# Designing a minibinder for an ASCH domain-containing protein

The target is an ASCH domain-containing protein from Actinomycetes.

Target sequence: MTIDTTRSARPTQSCRALSVRRPWANLIVAGYKTVENRTWSTSYRGDLLIHAGKNWDHDGPISALAQGIVGFASPGRCPGGYLGVVRLVDVHPAAGCCAPWGHQGPGVFHWVLTDAVELAAPVPGPGRLGLYRPPAGIMVVR

Starting binder sequence: MKIVKFTVFLTDEEHHDMFQFGEIPEEVSKVLDEYGVEPEDMDVESVERVNGLYKVSFKLFYD

The two are predicted to dock like this:
Amino acid sequence: MTIDTTRSARPTQSCRALSVRRPWANLIVAGYKTVENRTWSTSYRGDLLIHAGKNWDHDGPISALAQGIVGFASPGRCPGGYLGVVRLVDVHPAAGCCAPWGHQGPGVFHWVLTDAVELAAPVPGPGRLGLYRPPAGIMVVR
Amino acid sequence: MKIVKFTVFLTDEEHHDMFQFGEIPEEVSKVLDEYGVEPEDMDVESVERVNGLYKVSFKLFYD
Repeated sequence: MTIDTTRSARPTQSCRALSVRRPWANLIVAGYKTVENRTWSTSYRGDLLIHAGKNWDHDGPISALAQGIVGFASPGRCPGGYLGVVRLVDVHPAAGCCAPWGHQGPGVFHWVLTDAVELAAPVPGPGRLGLYRPPAGIMVVR
Repeated sequence: MKIVKFTVFLTDEEHHDMFQFGEIPEEVSKVLDEYGVEPEDMDVESVERVNGLYKVSFKLFYD
């Protein structure tokens, strides 16, 4: 299945993009990290194009190693830009659930992600805050 | 890397437009411009409903 992000102009069928810090974005598109933590929610469900931001979260390598996941220890191993697509299947308030990736606490929402597919190569470009319209010309083969 | 935190109070429309469509309110854009930071270098730390507005707290990451 091929996802054509350039056809996202319609509200009911649009693919949305989300910017995530490294290496969390890299862990997501590699299929390891199945829950993203946010302090805000959305009613959107469907394909989510993952953008890896410029910033590095030092907690990322620690969390990955705690799960026995190697290869995400440094920025040089974790490219930035548009990396791949997941499917956003659920968003719910944290309630002692979604281990090991789900954080707990008031105001935390768990964004449940499935079906990760990496792009053939990262596509350079800036990210944005919130859910946004993907850049034109990005194609993902499922 | 340096971190700065700031808080804004958003209307329902501003909150919706920012989170669902990536449309940055002017008061947030001014802070990003002040620190020379792109929206992707900003985390939303918390969102609370206060007196008919959304109290949104941000962390900016910059060098």

Every structure and binding effect described here is computed, and none has been measured.

## Step 1. What do Ile24Arg and Pro39Leu do to the starting binder?

Prediction: Binding is weaker. These binder loop residues originally rest against the target, Ile24 on Leu129 and Pro39 on Arg128. The variant has no reliable bound arrangement. Adding a charge beside a leucine or losing proline's rigidity could be responsible. The starting binder remains the current lead.

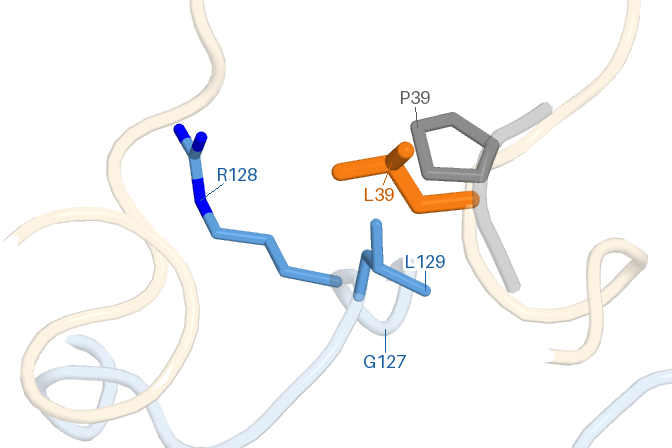
Binder Pro39Leu, with the old side chain gray, the new one orange, and target Gly127, Arg128 and Leu129 blue. These views use one predicted model apiece and draw its polar contacts as dashes; the description keeps to bonds found in a majority of the models.

## Step 2. How does Val44Ala affect binding?

Prediction: Binding is stronger, and the replacement is kept. In the binder's second strand, alanine preserves the backbone hydrogen bond to target Thr39 but gives up valine's contact with target Trp40. Binder Val47 now reaches Thr39, so the smaller side chain may let the strand settle more comfortably.

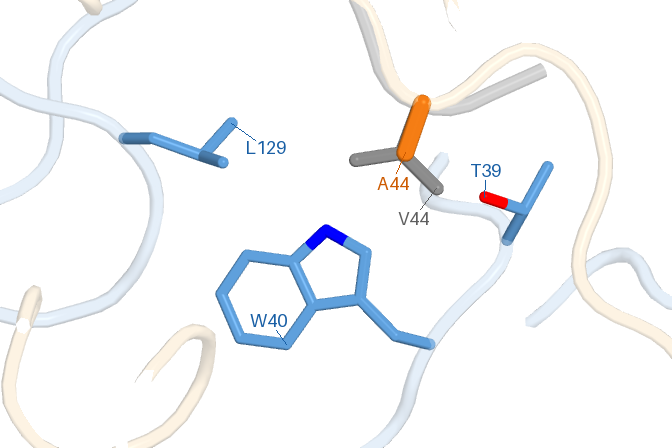
Binder Val44Ala beside target Thr39, Trp40 and Leu129.

## Step 3. What follows from Phe21Glu, Glu40Asp and Val47Ile?

Prediction: The model gives stronger binding, and all three carry forward. Binder residue 21 keeps its backbone hydrogen bond to target Leu131. The shorter Asp40 still bonds to the backbone of target Gly127, while trading contact with target Pro126 for Arg128. Ile47 lies against target Trp40 instead of Thr39, and binder Phe19 gains contact with target Leu129. Better nonpolar packing may help, though no replacement is tested alone.

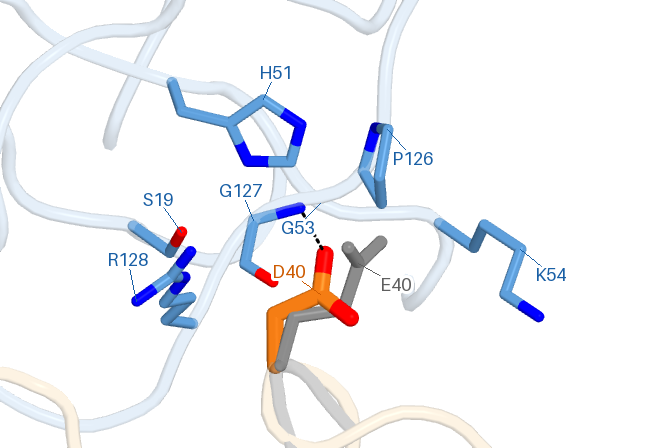
Binder Glu40Asp near target Pro126, Gly127 and Arg128.

## Step 4. What happens with Phe19Val, Gln20Val and Phe61Tyr?

Prediction: Binding is much weaker, and the variant is dropped. In the current lead, Phe19 nestles against target Trp40 and Leu129, Gln20 hydrogen-bonds to target Ser41 and Thr42, and Phe61 meets target Arg21 and Asn55. No dependable complex emerges afterward. Valine offers neither a broad ring nor an amide, which may explain the loss.

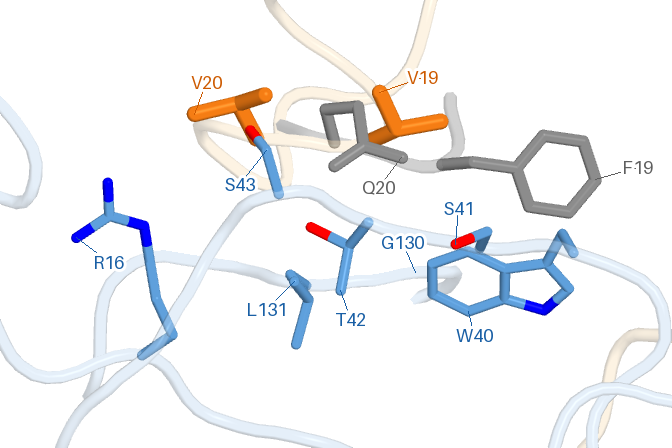
Binder Gln20Val and Phe19Val with target Trp40, Ser41, Thr42 and Leu131.

## Step 5. How does the binder respond to Met18Ala and Lys30Ala?

Prediction: Binding is about the same, so the current lead stays. Met18, in the binder's first helix, lies against target Leu129, whereas alanine only grazes Leu129 and Gly130. Position 30, in the second helix, has no lasting target contact either way. Binder Asp40 also loses contact with target Arg128, at no evident net cost.

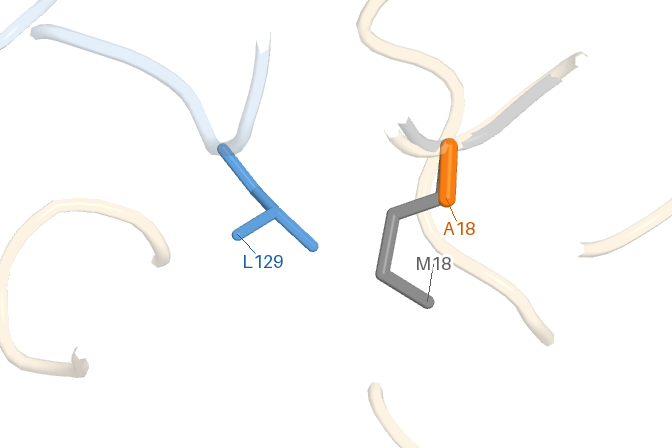
Binder Met18Ala next to target Leu129.

## Step 6. What is the effect of Glu14Gln, Met18Ala and Asp33Glu?

Prediction: Binding strengthens, making this the current lead. Ala18 again only brushes target Leu129 and Gly130, and binder helix positions 14 and 33 form no steady contacts before or after. The contacts do not explain the gain.

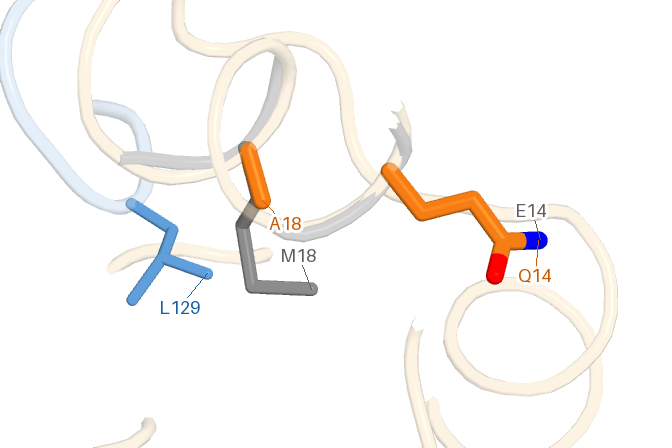
Binder Met18Ala and Glu14Gln, shown with target Leu129.

## Step 7. What comes of Glu21Ile, Asp43Phe and Ala44Tyr?

Prediction: Much weaker binding rules this set out. Beforehand, binder Asp43 forms a salt bridge with target Arg21, while the backbones of Glu21 and Ala44 bond to target Leu131 and Thr39, respectively. The variant cannot be placed with any certainty. Phenylalanine cannot supply the salt bridge, and adjacent aromatic rings may crowd the second strand.

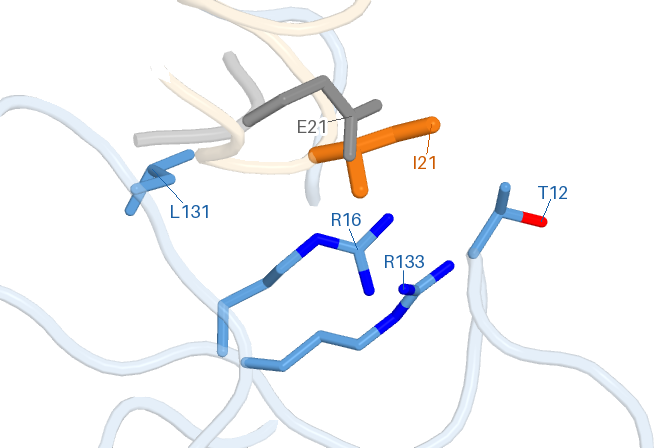
Binder Glu21Ile with target Thr12, Arg16, Leu131 and Arg133.

## Step 8. How do Phe19Val and Glu38Trp fare?

Prediction: Binding is far weaker, and neither is kept. No clear binding arrangement emerges. Binder Glu38 only skims target Pro126 in the current lead, whereas Phe19 engages target Trp40 and Leu129. Losing that ring is a plausible cause, although the new loop tryptophan could also interfere.

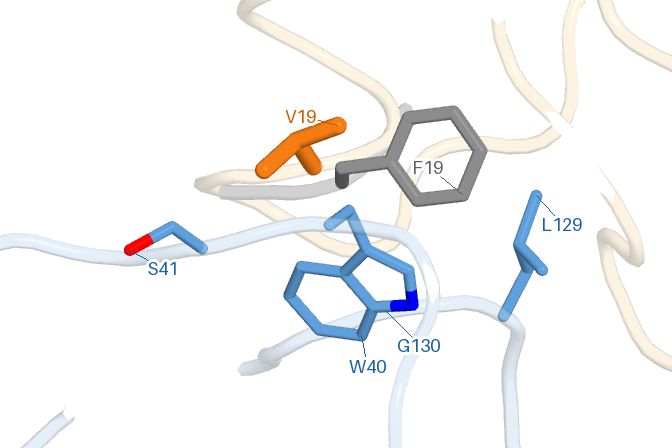
Binder Phe19Val, laid onto the earlier design's pose, near target Trp40 and Leu129.

## Step 9. What changes with Gln20Glu and Asp40Glu?

Prediction: Binding weakens, leaving the current lead in place. Binder Glu20 keeps the hydrogen bond to target Thr42 but loses the packing there and the bond to the target's Ser41 backbone. Unlike an amide, a charged carboxylate cannot donate a hydrogen bond, which may matter here. Binder Glu40 retains target Gly127 but exchanges Arg128 for His51, so either replacement could contribute.

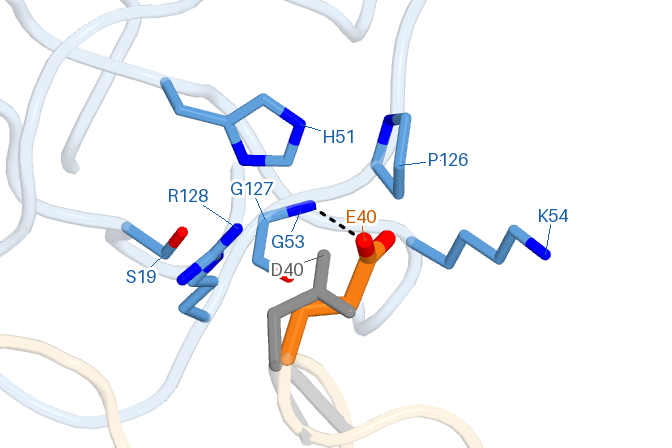
Binder Asp40Glu among target His51, Gly127 and Arg128.

## Step 10. What does Leu60Val do?

Prediction: Binding becomes much weaker, so leucine stays. This third-strand position has no steady target contact in either form, yet the binder shifts. Despite some new contacts, Phe19 leaves target Leu129, Gln20 stops packing against target Thr42, and Glu21 loses its backbone bond to target Leu131. Leucine may support the fold that positions these residues.

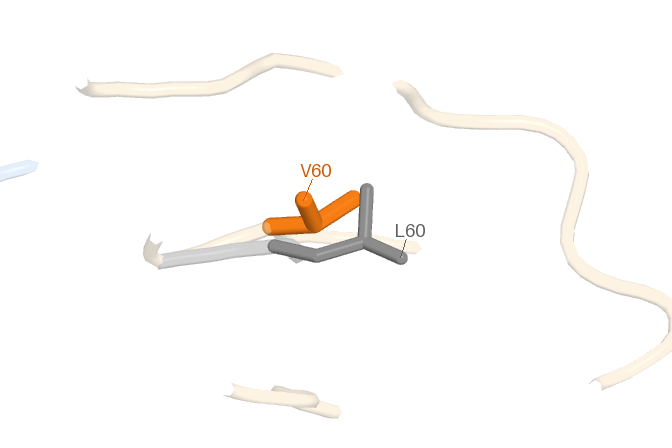
Binder Leu60Val, with the old binder laid onto the new pose.

## Step 11. How does Val4Asp compare with the current lead?

Prediction: Binding is far weaker, and the replacement is discarded. Neither residue engages the target from the first strand, but the binder moves. Ile24 and Pro39 lose target Leu129 and Arg128, respectively, and Asp40 loses its bond to target Gly127. A charge in place of nonpolar valine may disturb the binder's own packing.

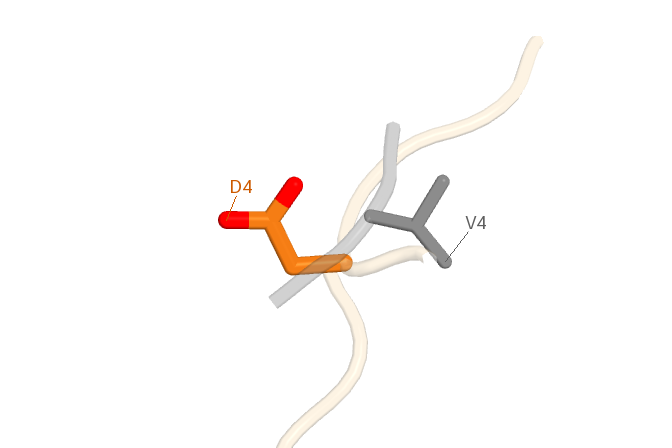
Binder Val4Asp, with the old binder superimposed on the new pose.

## Step 12. What results from Gln20Phe?

Prediction: Much weaker binding is expected, so glutamine remains. The ring contacts target Trp40, Thr42 and Leu131, and the residue's backbone bonds to target Arg16. However, the hydrogen bonds to target Ser41 and Thr42 disappear, as do the backbone bonds from binder Glu21 and Gly22 to target Leu131. Added packing apparently cannot make up for this polar network.

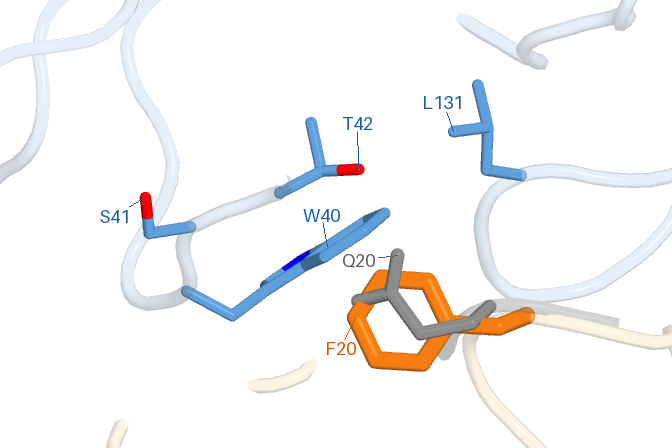
Binder Gln20Phe beside target Trp40, Ser41, Thr42 and Leu131.

## Step 13. What about Gln20Leu with Asp63Gln?

Prediction: The pair gives much weaker binding and is set aside. Leucine is close to glutamine in size, yet loses the bonds to target Ser41 and Thr42, making only a backbone bond to target Arg16. Binder Asp41 also stops packing against target Lys54. Since the binder's terminal residue 63 has no steady target contact, the missing amide at 20 is the likelier cause.

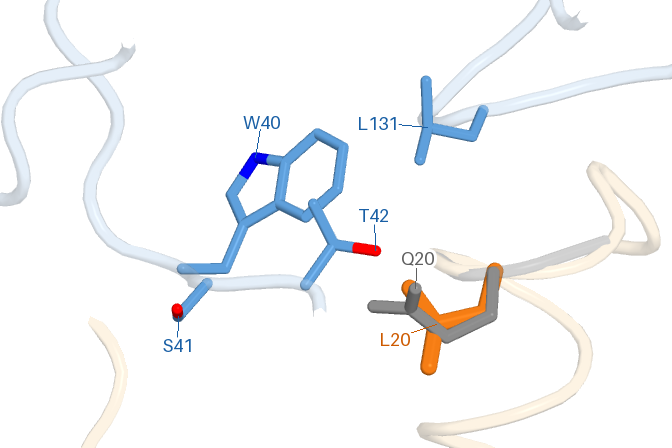
Binder Gln20Leu with target Trp40, Ser41, Thr42 and Leu131.

## Step 14. How do Lys5Arg and Glu38Gln affect binding?

Prediction: Binding is stronger, and both join the current lead. Binder position 5, in the first strand, stays positive and without lasting target contact. Gln38 loses glutamate's faint touch on target Pro126, and binder Asp41 no longer packs against target Lys54. These contact changes offer no clear reason for the improvement.

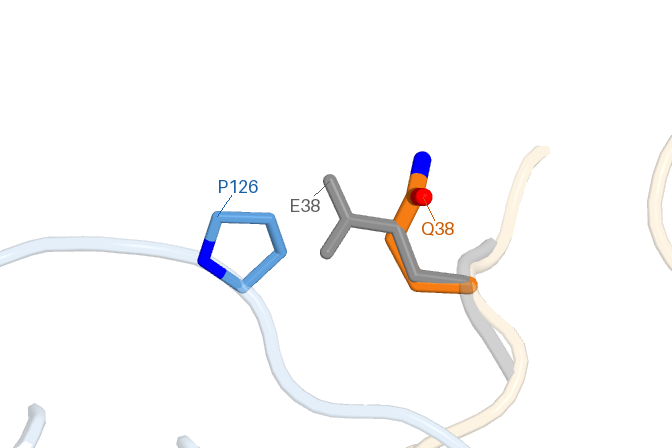
Binder Glu38Gln near target Pro126.

## Step 15. What follows from Phe19Ala and Asp40Gln?

Prediction: Binding is far weaker, so the current lead stands. The variant finds no reliable placement. Alanine removes the ring that meets target Trp40 and Leu129, while glutamine lengthens and neutralizes the side chain beside target Gly127 and Arg128. The result fits a need for Phe19 without isolating it.

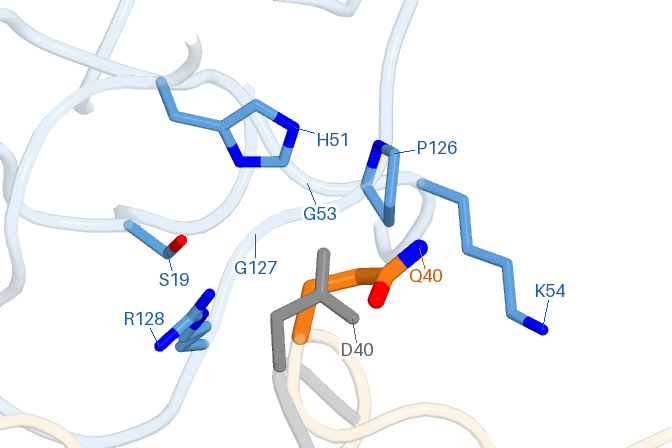
Binder Asp40Gln, laid onto the earlier design's pose, near target Lys54, Gly127 and Arg128.

## Step 16. What happens with Gln20Lys, Glu23Arg and Phe61Leu?

Prediction: Binding weakens sharply, and none is retained. Binder loop residue Glu23 forms a salt bridge with target Arg128, which arginine could turn into repulsion. The set also removes the amide facing target Ser41 and Thr42 and the ring against target Arg21 and Asn55. With no trustworthy complex, these explanations remain tentative.

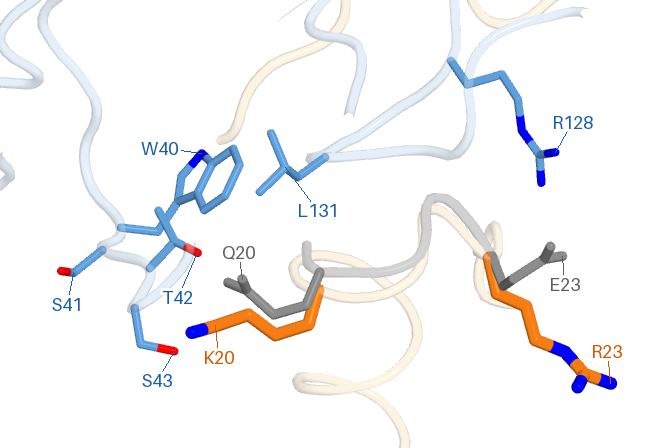
Binder Gln20Lys and Glu23Arg with target Ser41, Thr42 and Arg128.

## Step 17. How do Gln20His, Glu21Leu and Phe61Glu fare?

Prediction: Weaker binding leaves the current lead unchanged. Binder His20 touches target Trp40 and Thr42 without glutamine's hydrogen bonds, and Leu21 loses the backbone bond to target Leu131. Glu61 trades ring packing for a salt bridge with target Arg21. Binder Pro39 and Asp40 leave target Arg128, with Asp40 gaining bonds to target Ser19 and Lys54. The new polar contacts seem insufficient to offset the losses.

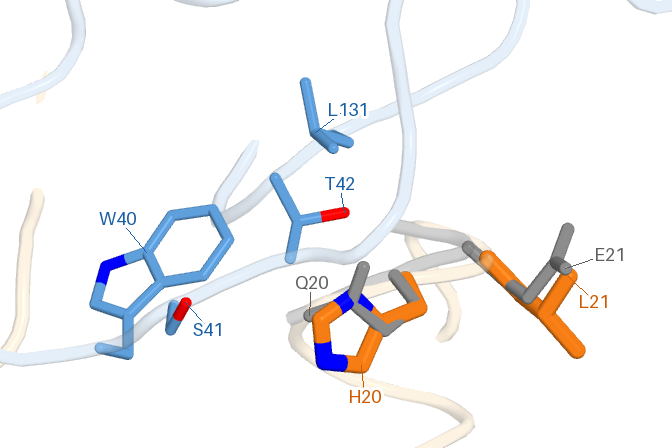
Binder Gln20His and Glu21Leu beside target Trp40, Thr42 and Leu131.

## Step 18. What is the effect of Ala44Leu, Glu45Leu and Phe61Trp?

Prediction: Binding is much weaker, and the set is dropped. Binder Leu44 loses the backbone bond to target Thr39, Leu45 loses a glancing contact there, and Trp61 keeps target Asn55 but leaves Arg21. Some contacts form elsewhere, but binder Glu21 and Asp40 lose their bonds to target Leu131 and Gly127. Extra bulk may displace the binder, consistent with the earlier preference for alanine over valine at 44.

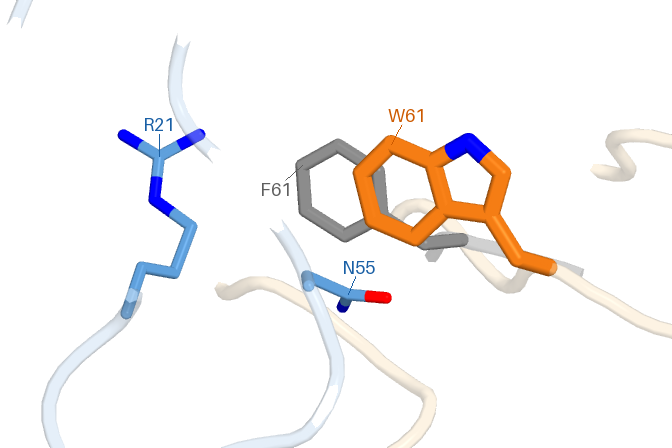
Binder Phe61Trp next to target Arg21 and Asn55.

## Step 19. What do Ile24Thr and Lys30Ala do?

Prediction: Binding is stronger, and both are kept. The smaller, more polar Thr24 only grazes target Leu129, where isoleucine packed, and binder Asp40 loses contact with target Arg128. Binder position 30 still has no steady target contact. Alanine may favor the second helix, but the contacts leave the gain unexplained.

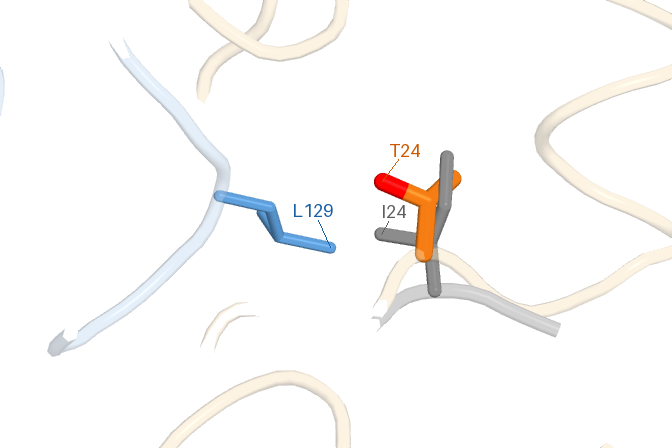
Binder Ile24Thr beside target Leu129.

## The resulting design and what the target wants

The best design overall comes from step 19, with predicted binding much stronger than at the start. It carries Lys5Arg, Glu14Gln, Met18Ala, Phe21Glu, Ile24Thr, Lys30Ala, Asp33Glu, Glu38Gln, Glu40Asp, Val44Ala and Val47Ile.

Final binder sequence: MKIVRFTVFLTDEQHHDAFQEGETPEEVSAVLEEYGVQPDDMDAESIERVNGLYKVSFKLFYD

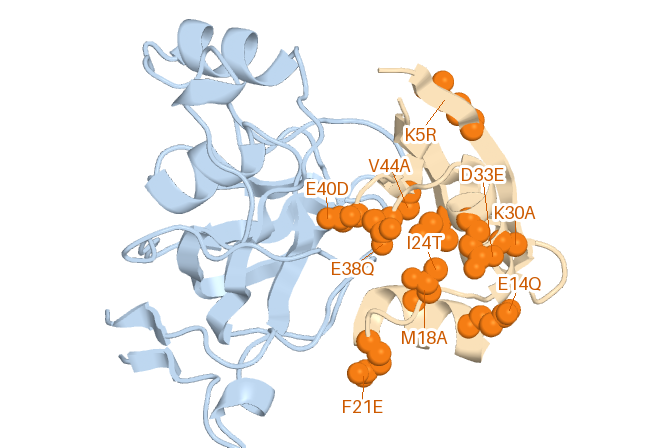
The whole final complex, with the target pale blue, the binder pale orange, and side chains that differ from the start as orange spheres.

At the end of the binder's first helix, the predictions favor an aromatic Phe19 against target Trp40 and Leu129, and the Gln20 amide bonded to target Thr42 and the Ser41 backbone. Only Gln20 has the support of a replacement made alone. The backbones of binder residues 19, 21 and 22 hold target Leu131, so their placement appears important too.

Along the second strand and the loop before it, the favored binder sets Pro39 against target Arg128 and Leu129 and uses short acidic side chains: Asp40 for target Gly127, Asp41 for target Lys54 and Asn55, and Asp43 for target Arg21. A small Ala44 bonds through its backbone to target Thr39, and nonpolar Ile47 meets target Trp40. From the third strand, aromatic Phe58 covers target Leu129, and Phe61 rests on target Arg21 and Asn55.

The predictions argue against shrinking binder Phe19, losing the Gln20 amide or enlarging Ala44. Less directly, they discourage removing the acids at binder positions 23 and 43. They also favor preserving binder Val4 and Leu60, which appear to support the interface without being part of it.